# Fitting a minibinder to a Lactobacillus PepSY protein

A strand tyrosine stands out in the binding site of this Lactobacillus PepSY domain-containing protein, offering a ring for packing and polar groups for hydrogen bonds. The starting binder, 64 residues in three helices, lies across it.

Target sequence: MIKSISLTLNKGIYVYNIVGFDDRKDCMIQVDATNNKILGQSTQVLNYDFDKETYLNLNKTISLKEATEIATKEFRNSIPISWELEDVNDQAIWKIILIRDEQKREIKINAETKELI

Starting binder: SSLTVEEAMRIIARMMARIDSLIAYLRQGNGSMDEVAEFFEELEEDDEIDEEKLEEYLDLLENN

Predicted complex (target, then binder):
Amino acid sequence: MIKSISLTLNKGIYVYNIVGFDDRKDCMIQVDATNNKILGQSTQVLNYDFDKETYLNLNKTISLKEATEIATKEFRNSIPISWELEDVNDQAIWKIILIRDEQKREIKINAETKELI
Amino acid sequence: SSLTVEEAMRIIARMMARIDSLIAYLRQGNGSMDEVAEFFEELEEDDEIDEEKLEEYLDLLENN
Repeated sequence: MIKSISLTLNKGIYVYNIVGFDDRKDCMIQVDATNNKILGQSTQVLNYDFDKETYLNLNKTISLKEATEIATKEFRNSIPISWELEDVNDQAIWKIILIRDEQKREIKINAETKELI
Repeated sequence: SSLTVEEAMRIIARMMARIDSLIAYLRQGNGSMDEVAEFFEELEEDDEIDEEKLEEYLDLLENN
């Protein structure tokens, strides 16, 4: 079950960060985005009611490509620099950070409806 | 020796496309964290991106 997928700049390097849970375990996988090497994997046994945990429905979410197109239409002539798809209380959200002329803007998109938040 | 805009955009586009490839991979399977690890283990590439130059380019965008 996937809770979030991100491509962000972390301490000077781009990292894919994937967070989820599986069979009563919280899981995180961290990957160097420039060479696709796994930097780390961690698991932690859950001690709370994971049956109530929500997660992404990846069959219903729009792609990173489409979310980026929506974000750049909202903030024209910008360069996207970070992306996060995250389940927040059963709502799937794309968060995209874009930069133009020293201006940095965060755009949030409902990943299932395409609605700007 | 900084990256051109075109070089930076191509690098960024490659990283972006990888996310959509991962999502497509997970849609075809069970959407598990084991499948995430499998996806990246099968993709180990030796194409090195000059991360320092990419960071310098992005820093210029933010701070100038």

Every effect on binding described here comes from calculation rather than experiment, and the structures are computed too. Each step modifies the running best, initially the starting binder, and its replacements carry forward only if it ranks higher. Residues belong to the binder unless marked as the target's.

## Step 1

Q: What does p.Met16Ile+p.Leu26Phe+p.Glu44Tyr+p.Glu55His do? Met16, in helix 1, rests against target Leu64, Thr68 and Trp83.

A: The design ranks lower. Ile16 trades target Thr68 for Lys65, while Phe26 keeps leucine's partners. Branched isoleucine may fit this patch less well than flexible methionine, though its effect is not isolated.

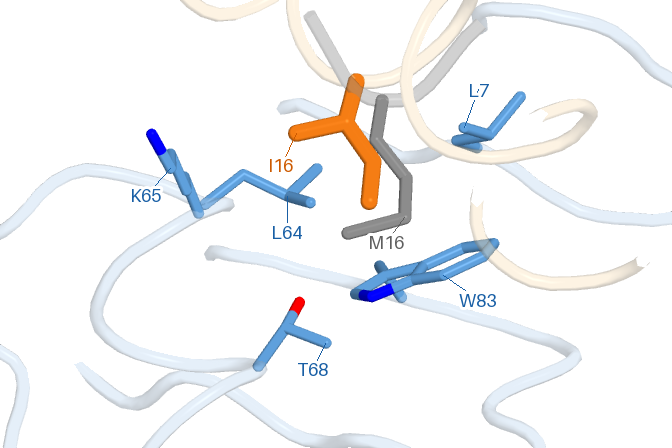
Position 16 in p.Met16Ile, with the old side chain gray, the new one orange, and target residues, including Leu64, Thr68 and Trp83, blue. The close-ups each come from a single predicted structure, whose polar contacts are dashed; some don't hold up in repeat predictions, and the text doesn't count them.

## Step 2

Q: Met33, in helix 2, covers a patch including target Ile2, Ile18, Val19 and Ile29. How does p.Met33Tyr+p.Glu45Thr+p.Glu62Tyr fare?

A: It ranks lower. Tyr33 hydrogen-bonds to target Gln41 but leaves much of that patch, and Tyr62 loses target Ile99. The new polar contacts probably do not repay the lost hydrophobic packing.

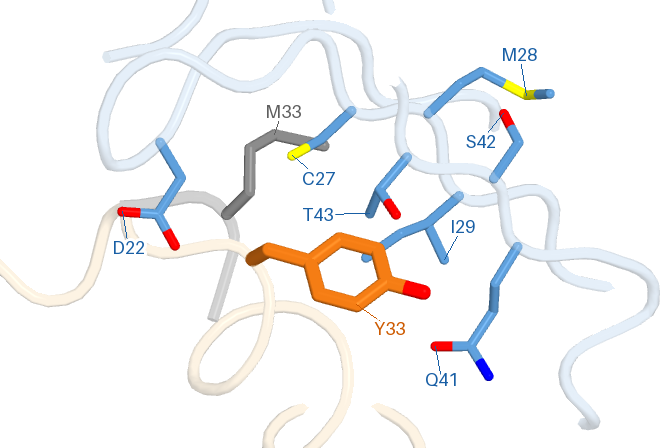
The replacement p.Met33Tyr beside target Asp22, Cys27, Ile29 and Gln41.

## Step 3

Q: What follows from p.Met15Val+p.Phe40Leu+p.Leu61Arg? Met15 touches target Leu7, Tyr14 and Ala33, while Phe40 meets target Tyr16, Val31 and Ile38.

A: The result ranks far lower. Val15 loses target Tyr14 and a backbone hydrogen bond to target Tyr16, and Leu40 retains only that Tyr16. Smaller side chains likely leave gaps, while Arg61 puts a charge beside nonpolar target Ile99.

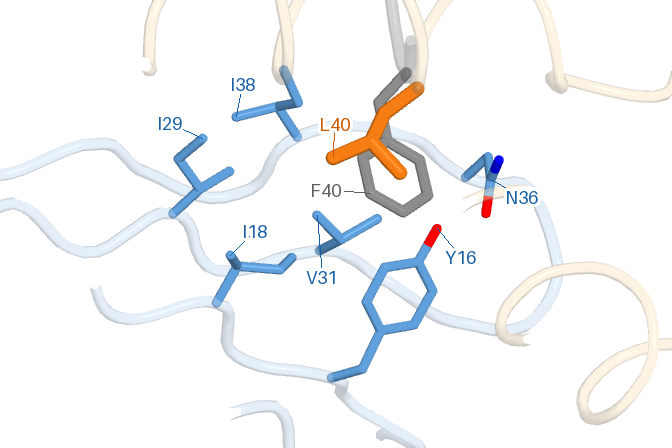
The replacement p.Phe40Leu near target Tyr16, Val31 and Ile38.

## Step 4

Q: Met15, Leu54 and Leu58 all lean on target Tyr14, while Ala37 only grazes the target. What happens with p.Met15Leu+p.Ala37Leu+p.Leu54Phe+p.Leu58Ala?

A: This design ranks higher and becomes the running best. Leu15 preserves methionine's contacts, Leu37 settles against target Ile29 and Gln41, and Phe54 adds target Thr34. Ala58 still reaches target Tyr14. Fuller packing at 37 and 54 may help, but the credit belongs to the set.

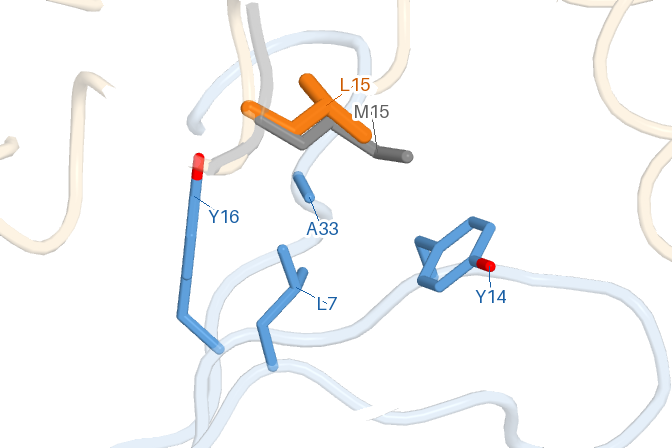
The replacement p.Met15Leu among target Leu7, Tyr14, Tyr16 and Ala33.

## Step 5

Q: How does p.Ile19Leu+p.Glu44Pro+p.Glu55Arg compare? Ile19 contacts target Ile5, Leu7, Tyr16 and Leu64, and Glu55, in helix 3, touches target Ile13.

A: It ranks higher, so these replacements join the running best. Leu19 exchanges target Leu7 for Ser6, and Arg55 forms a salt bridge with target Asp32. Pro44 stays at the fringe. Pairing opposite charges plausibly contributes, as may leucine's different shape.

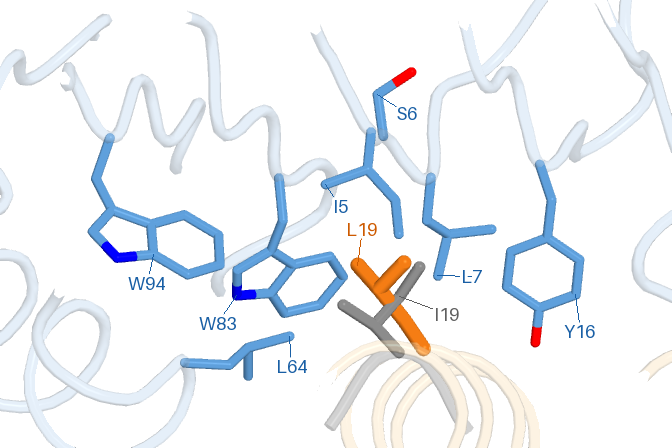
The replacement p.Ile19Leu with target Ile5, Ser6, Leu7, Tyr16 and Leu64.

## Step 6

Q: Arg27 hydrogen-bonds to the backbone of target Leu58 and Thr61, and Leu61 lies on target Ile81 and Ile99. Where does p.Arg27Leu+p.Gly31Met+p.Glu51Phe+p.Leu61Met rank?

A: Lower than the running best. Met61 gains target Leu9 and Tyr14 while leaving Ile99. Leu27 still packs, but its side chain cannot donate arginine's hydrogen bonds, a loss that may outweigh the added nonpolar contact.

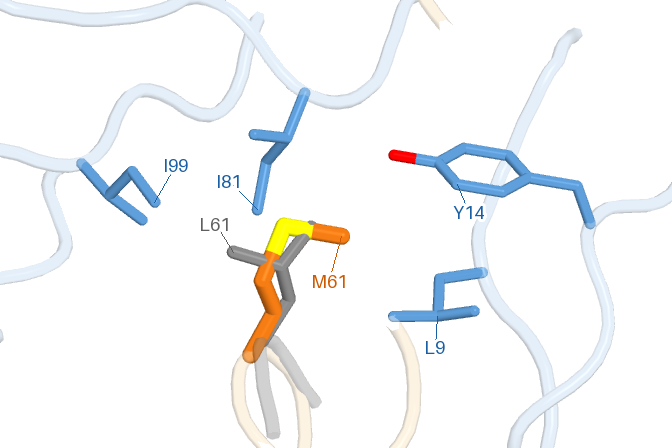
The replacement p.Leu61Met beside target Leu9, Tyr14, Ile81 and Ile99.

## Step 7

Q: What comes of p.Ser32Thr+p.Glu56Ala+p.Tyr57Phe? Loop residue Ser32 brushes target Met1 and Ile2, and the other two have no lasting target partner.

A: The ranking is essentially unchanged, and the running best stays. The new side chains remain as peripheral as the old, which probably explains the tolerance.

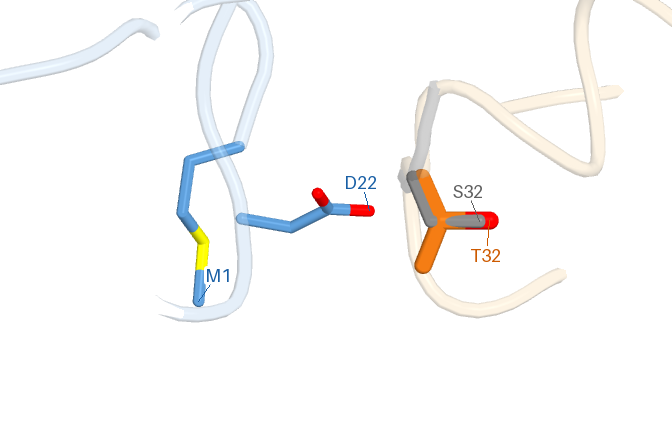
The replacement p.Ser32Thr near target Met1 and Asp22.

## Step 8

Q: Arg18 hydrogen-bonds to target Tyr16, Asn36 and the Ala33 backbone, while Asp20 touches target Leu64. What is the effect of p.Arg18Pro+p.Asp20Met+p.Ser32Ala+p.Glu51Arg?

A: The design ranks much lower. Pro18 keeps only packing against target Tyr16, Met20 finds no new partner, and Arg51 loses a hydrogen bond to target Asn35. Proline lacks a backbone amide hydrogen, so it may distort helix 1 as well as remove polar contacts.

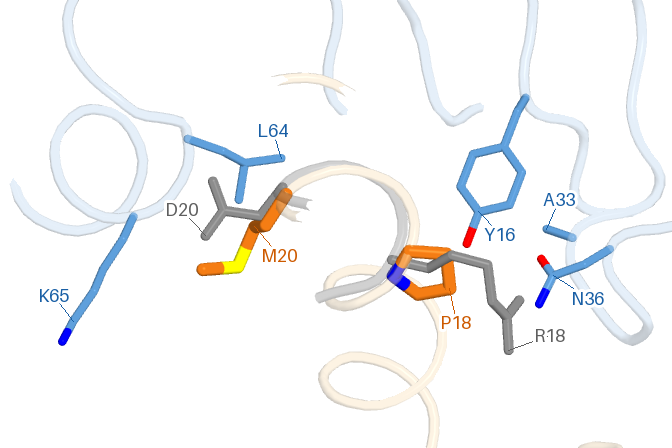
The replacements p.Arg18Pro+p.Asp20Met with target Tyr16, Ala33, Asn36 and Leu64.

## Step 9

Q: How does p.Leu15Tyr+p.Met16Ala+p.Met33Tyr+p.Ile49Glu fare? Met33 still occupies the patch around target Ile2 and Ile18, and Ile49 rests on target Thr34.

A: It ranks lower. Tyr33 makes hydrogen bonds to the target backbone but loses target Ile2 and Val19, and Glu49 has no steady partner. Ala16 keeps its neighbours with less surface to offer. Reduced hydrophobic burial is a plausible cause.

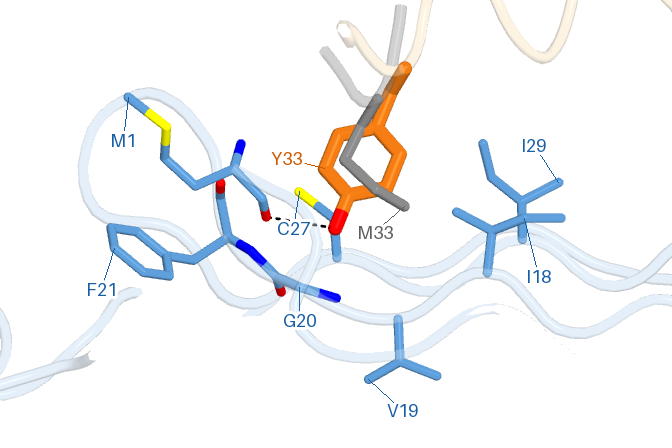
The replacement p.Met33Tyr among target Met1, Ile18, Gly20, Phe21 and Ile29.

## Step 10

Q: Phe54 spans target Tyr14 and Thr34, and Arg27 bonds to target Leu58 and Thr61. What does p.Leu15Met+p.Arg27Val+p.Phe54Val+p.Asn64His do?

A: The combination ranks lower. Met15 has the same partners as leucine, whereas Val27 gives up the hydrogen bonds and Val54 falls short of target Tyr14. The valines therefore look the likelier causes.

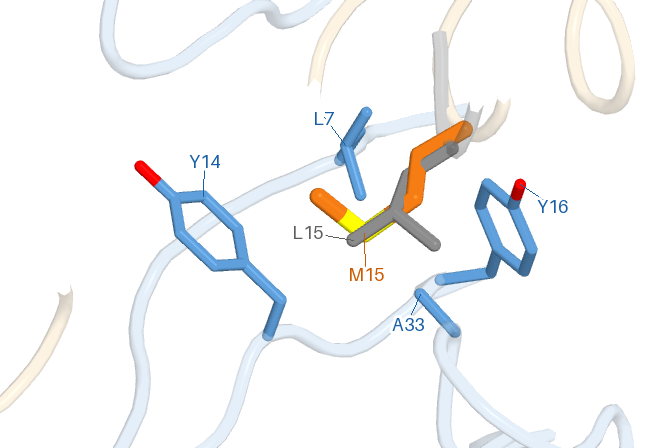
The replacement p.Leu15Met beside target Leu7, Tyr14, Tyr16 and Ala33.

## Step 11

Q: Where does p.Met16Tyr+p.Leu26Arg+p.Arg55Leu land? Met16 contacts target Leu64 and Trp83, Leu26 meets target Leu58, and Arg55 pairs with target Asp32.

A: Far lower in the ranking. Leu55 cannot form the salt bridge, and Arg26 moves to target Ile2. Tyr16 adds target Thr68, but other helix 1 contacts disappear, suggesting that its ring may shift the helix.

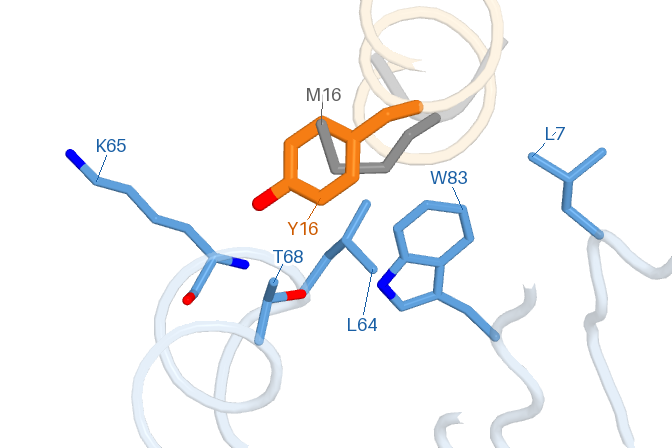
The replacement p.Met16Tyr near target Leu64, Thr68 and Trp83.

## Step 12

Q: Leu19 reaches target Ile5, Ser6, Tyr16 and Leu64, while Ala58 sits against target Gly12 and Tyr14. What about p.Leu19Val+p.Asp46Asn+p.Ile49Ser+p.Ala58Tyr?

A: This set ranks far lower. Val19 gains target Leu7 but loses Ile5 and Ser6, and Ser49 disengages. Neither Tyr58 nor Phe54 now contacts target Tyr14. Valine may underfill its site while tyrosine displaces helix 3.

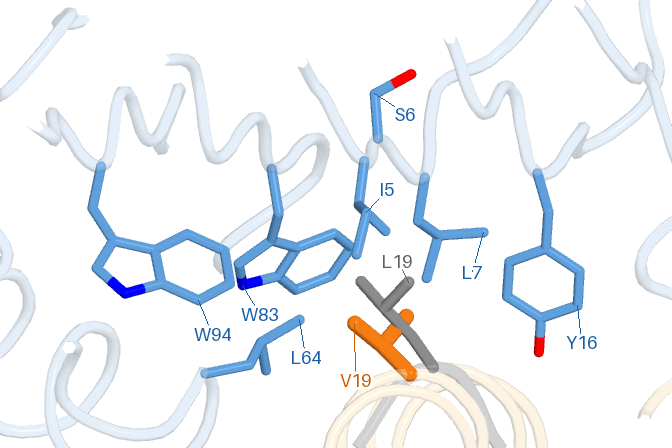
The replacement p.Leu19Val with target Ile5, Ser6, Leu7, Tyr16 and Leu64.

## Step 13

Q: What results from p.Met16Val+p.Glu51Leu+p.Arg55His+p.Ala58His? Along helix 3, Glu51 bonds to target Asn35, Arg55 pairs with target Asp32, and Ala58 touches target Tyr14.

A: The design ranks much lower. All those interactions vanish, although Val16 still meets target Leu64 and Trp83. Lost polar pairing and extra bulk at 58 could both contribute.

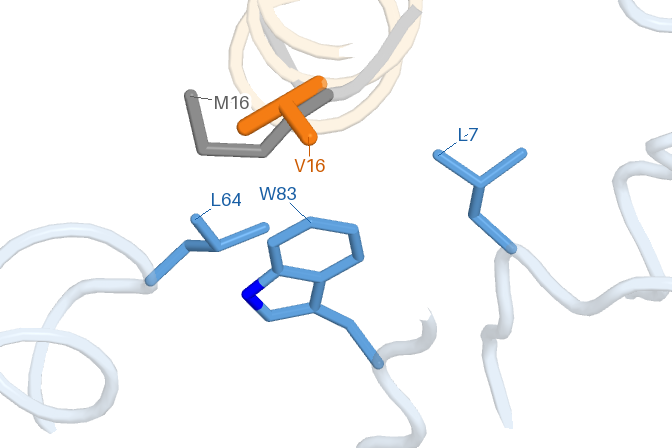
The replacement p.Met16Val beside target Leu7, Leu64 and Trp83.

## Step 14

Q: Loop residue Glu45 forms a salt bridge with target Lys37, while Arg10 has no regular target contact. How does p.Arg10Asp+p.Ser32Thr+p.Glu45Pro compare?

A: It ranks about level and is not carried forward. Asp10 stays uninvolved, and Pro45 loses the bridge. That pairing may be worth little, as is common for charges on exposed loops.

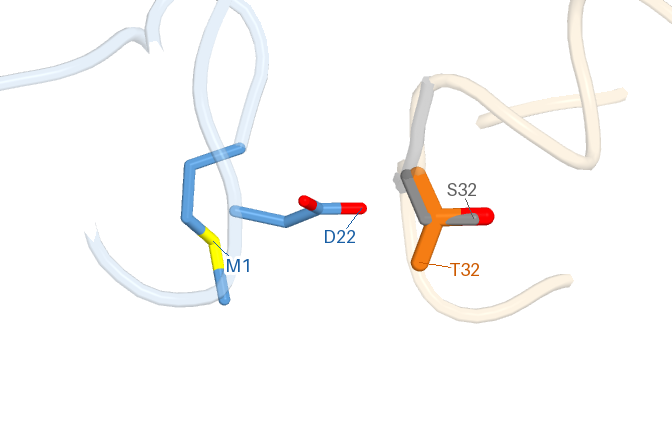
The replacement p.Ser32Thr with target Met1 and Asp22.

## Step 15

Q: What happens with p.Leu37Ala+p.Phe54Leu+p.Ala58Leu+p.Glu62Arg? The first three restore starting residues, and Glu62 hydrogen-bonds to the backbone of target Lys11 and Gly12.

A: The result ranks lower. Arg62 has no stable contact, Ala37 scarcely reaches the target, and Leu54 loses target Thr34, though Leu58 gains target Leu9. Thinner packing may combine with repulsion between Arg62 and target Lys11 and Lys104.

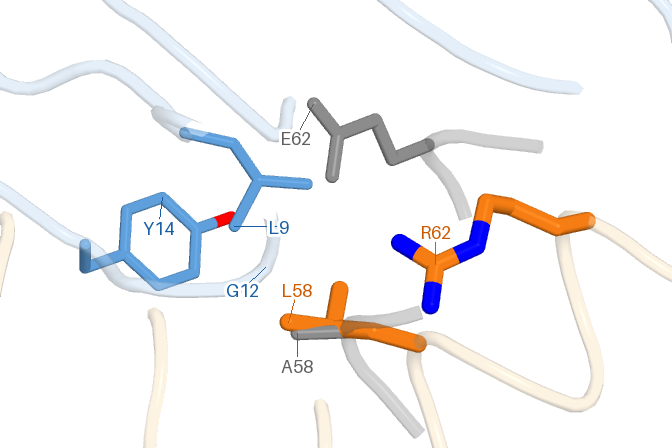
The replacements p.Glu62Arg+p.Ala58Leu near target Leu9, Gly12 and Tyr14, with the old binder overlaid on the new pose.

## Step 16

Q: Val36, in helix 2, touches target Ile18 and Ile29, and Glu45 pairs with target Lys37. What does p.Ser32Thr+p.Val36Ala+p.Glu45Pro do?

A: The ranking hardly moves, so the running best stands. Ala36 keeps only target Ile18, the loop salt bridge goes, and Leu19 loses some packing. The contacts do not readily explain why this costs so little.

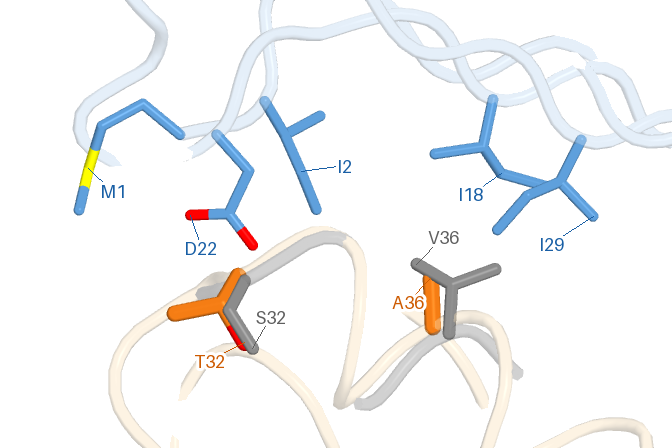
The replacements p.Val36Ala+p.Ser32Thr beside target Met1, Ile2, Ile18 and Ile29.

## What this target wants

The best design overall comes from step 5, includes the replacements of step 4, and ranks higher than the start, with a confidently predicted interface.

Final binder: SSLTVEEAMRIIARLMARLDSLIAYLRQGNGSMDEVLEFFEELPEDDEIDEEKFREYADLLENN

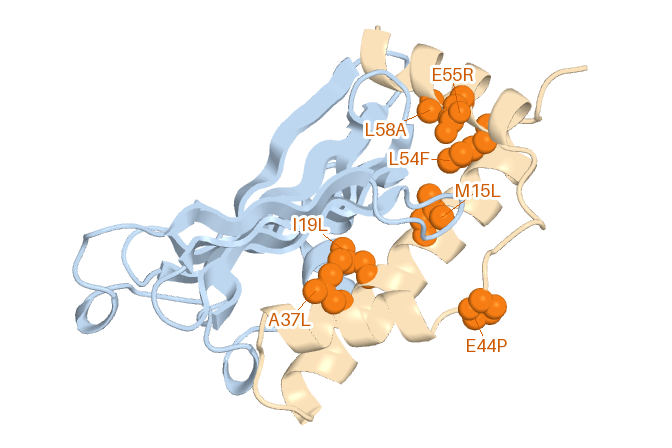
The whole final complex, with the target pale blue, the binder pale orange, and side chains that differ from the start as orange spheres.

Because replacements come in groups, preferences at single positions are inferences. The predictions favor a broad hydrophobic face. On helix 1, Leu15 and Leu19 cover the strands around target Tyr16, and flexible Met16 meets target Leu64 and Trp83. On helix 2, Met33, Leu37 and Phe40 extend that cover. On helix 3, aromatic Phe54 and small Ala58 share target Tyr14.

They also favor specific polar partners: Arg18 for target Tyr16 and Asn36, Arg27 for the backbone near target Thr61, Arg55 for target Asp32, and Glu62 for the loop at target Lys11. Positions 10, 32, 36, 45, 56 and 57 tolerate the replacements in steps 7, 14 and 16.

For predicted binding, the things to avoid are proline at 18, tyrosine at 33, bulky rings at 58, valine at 15 or 19, a smaller side chain at 40, and giving up Met16 or the arginines at 27 and 55.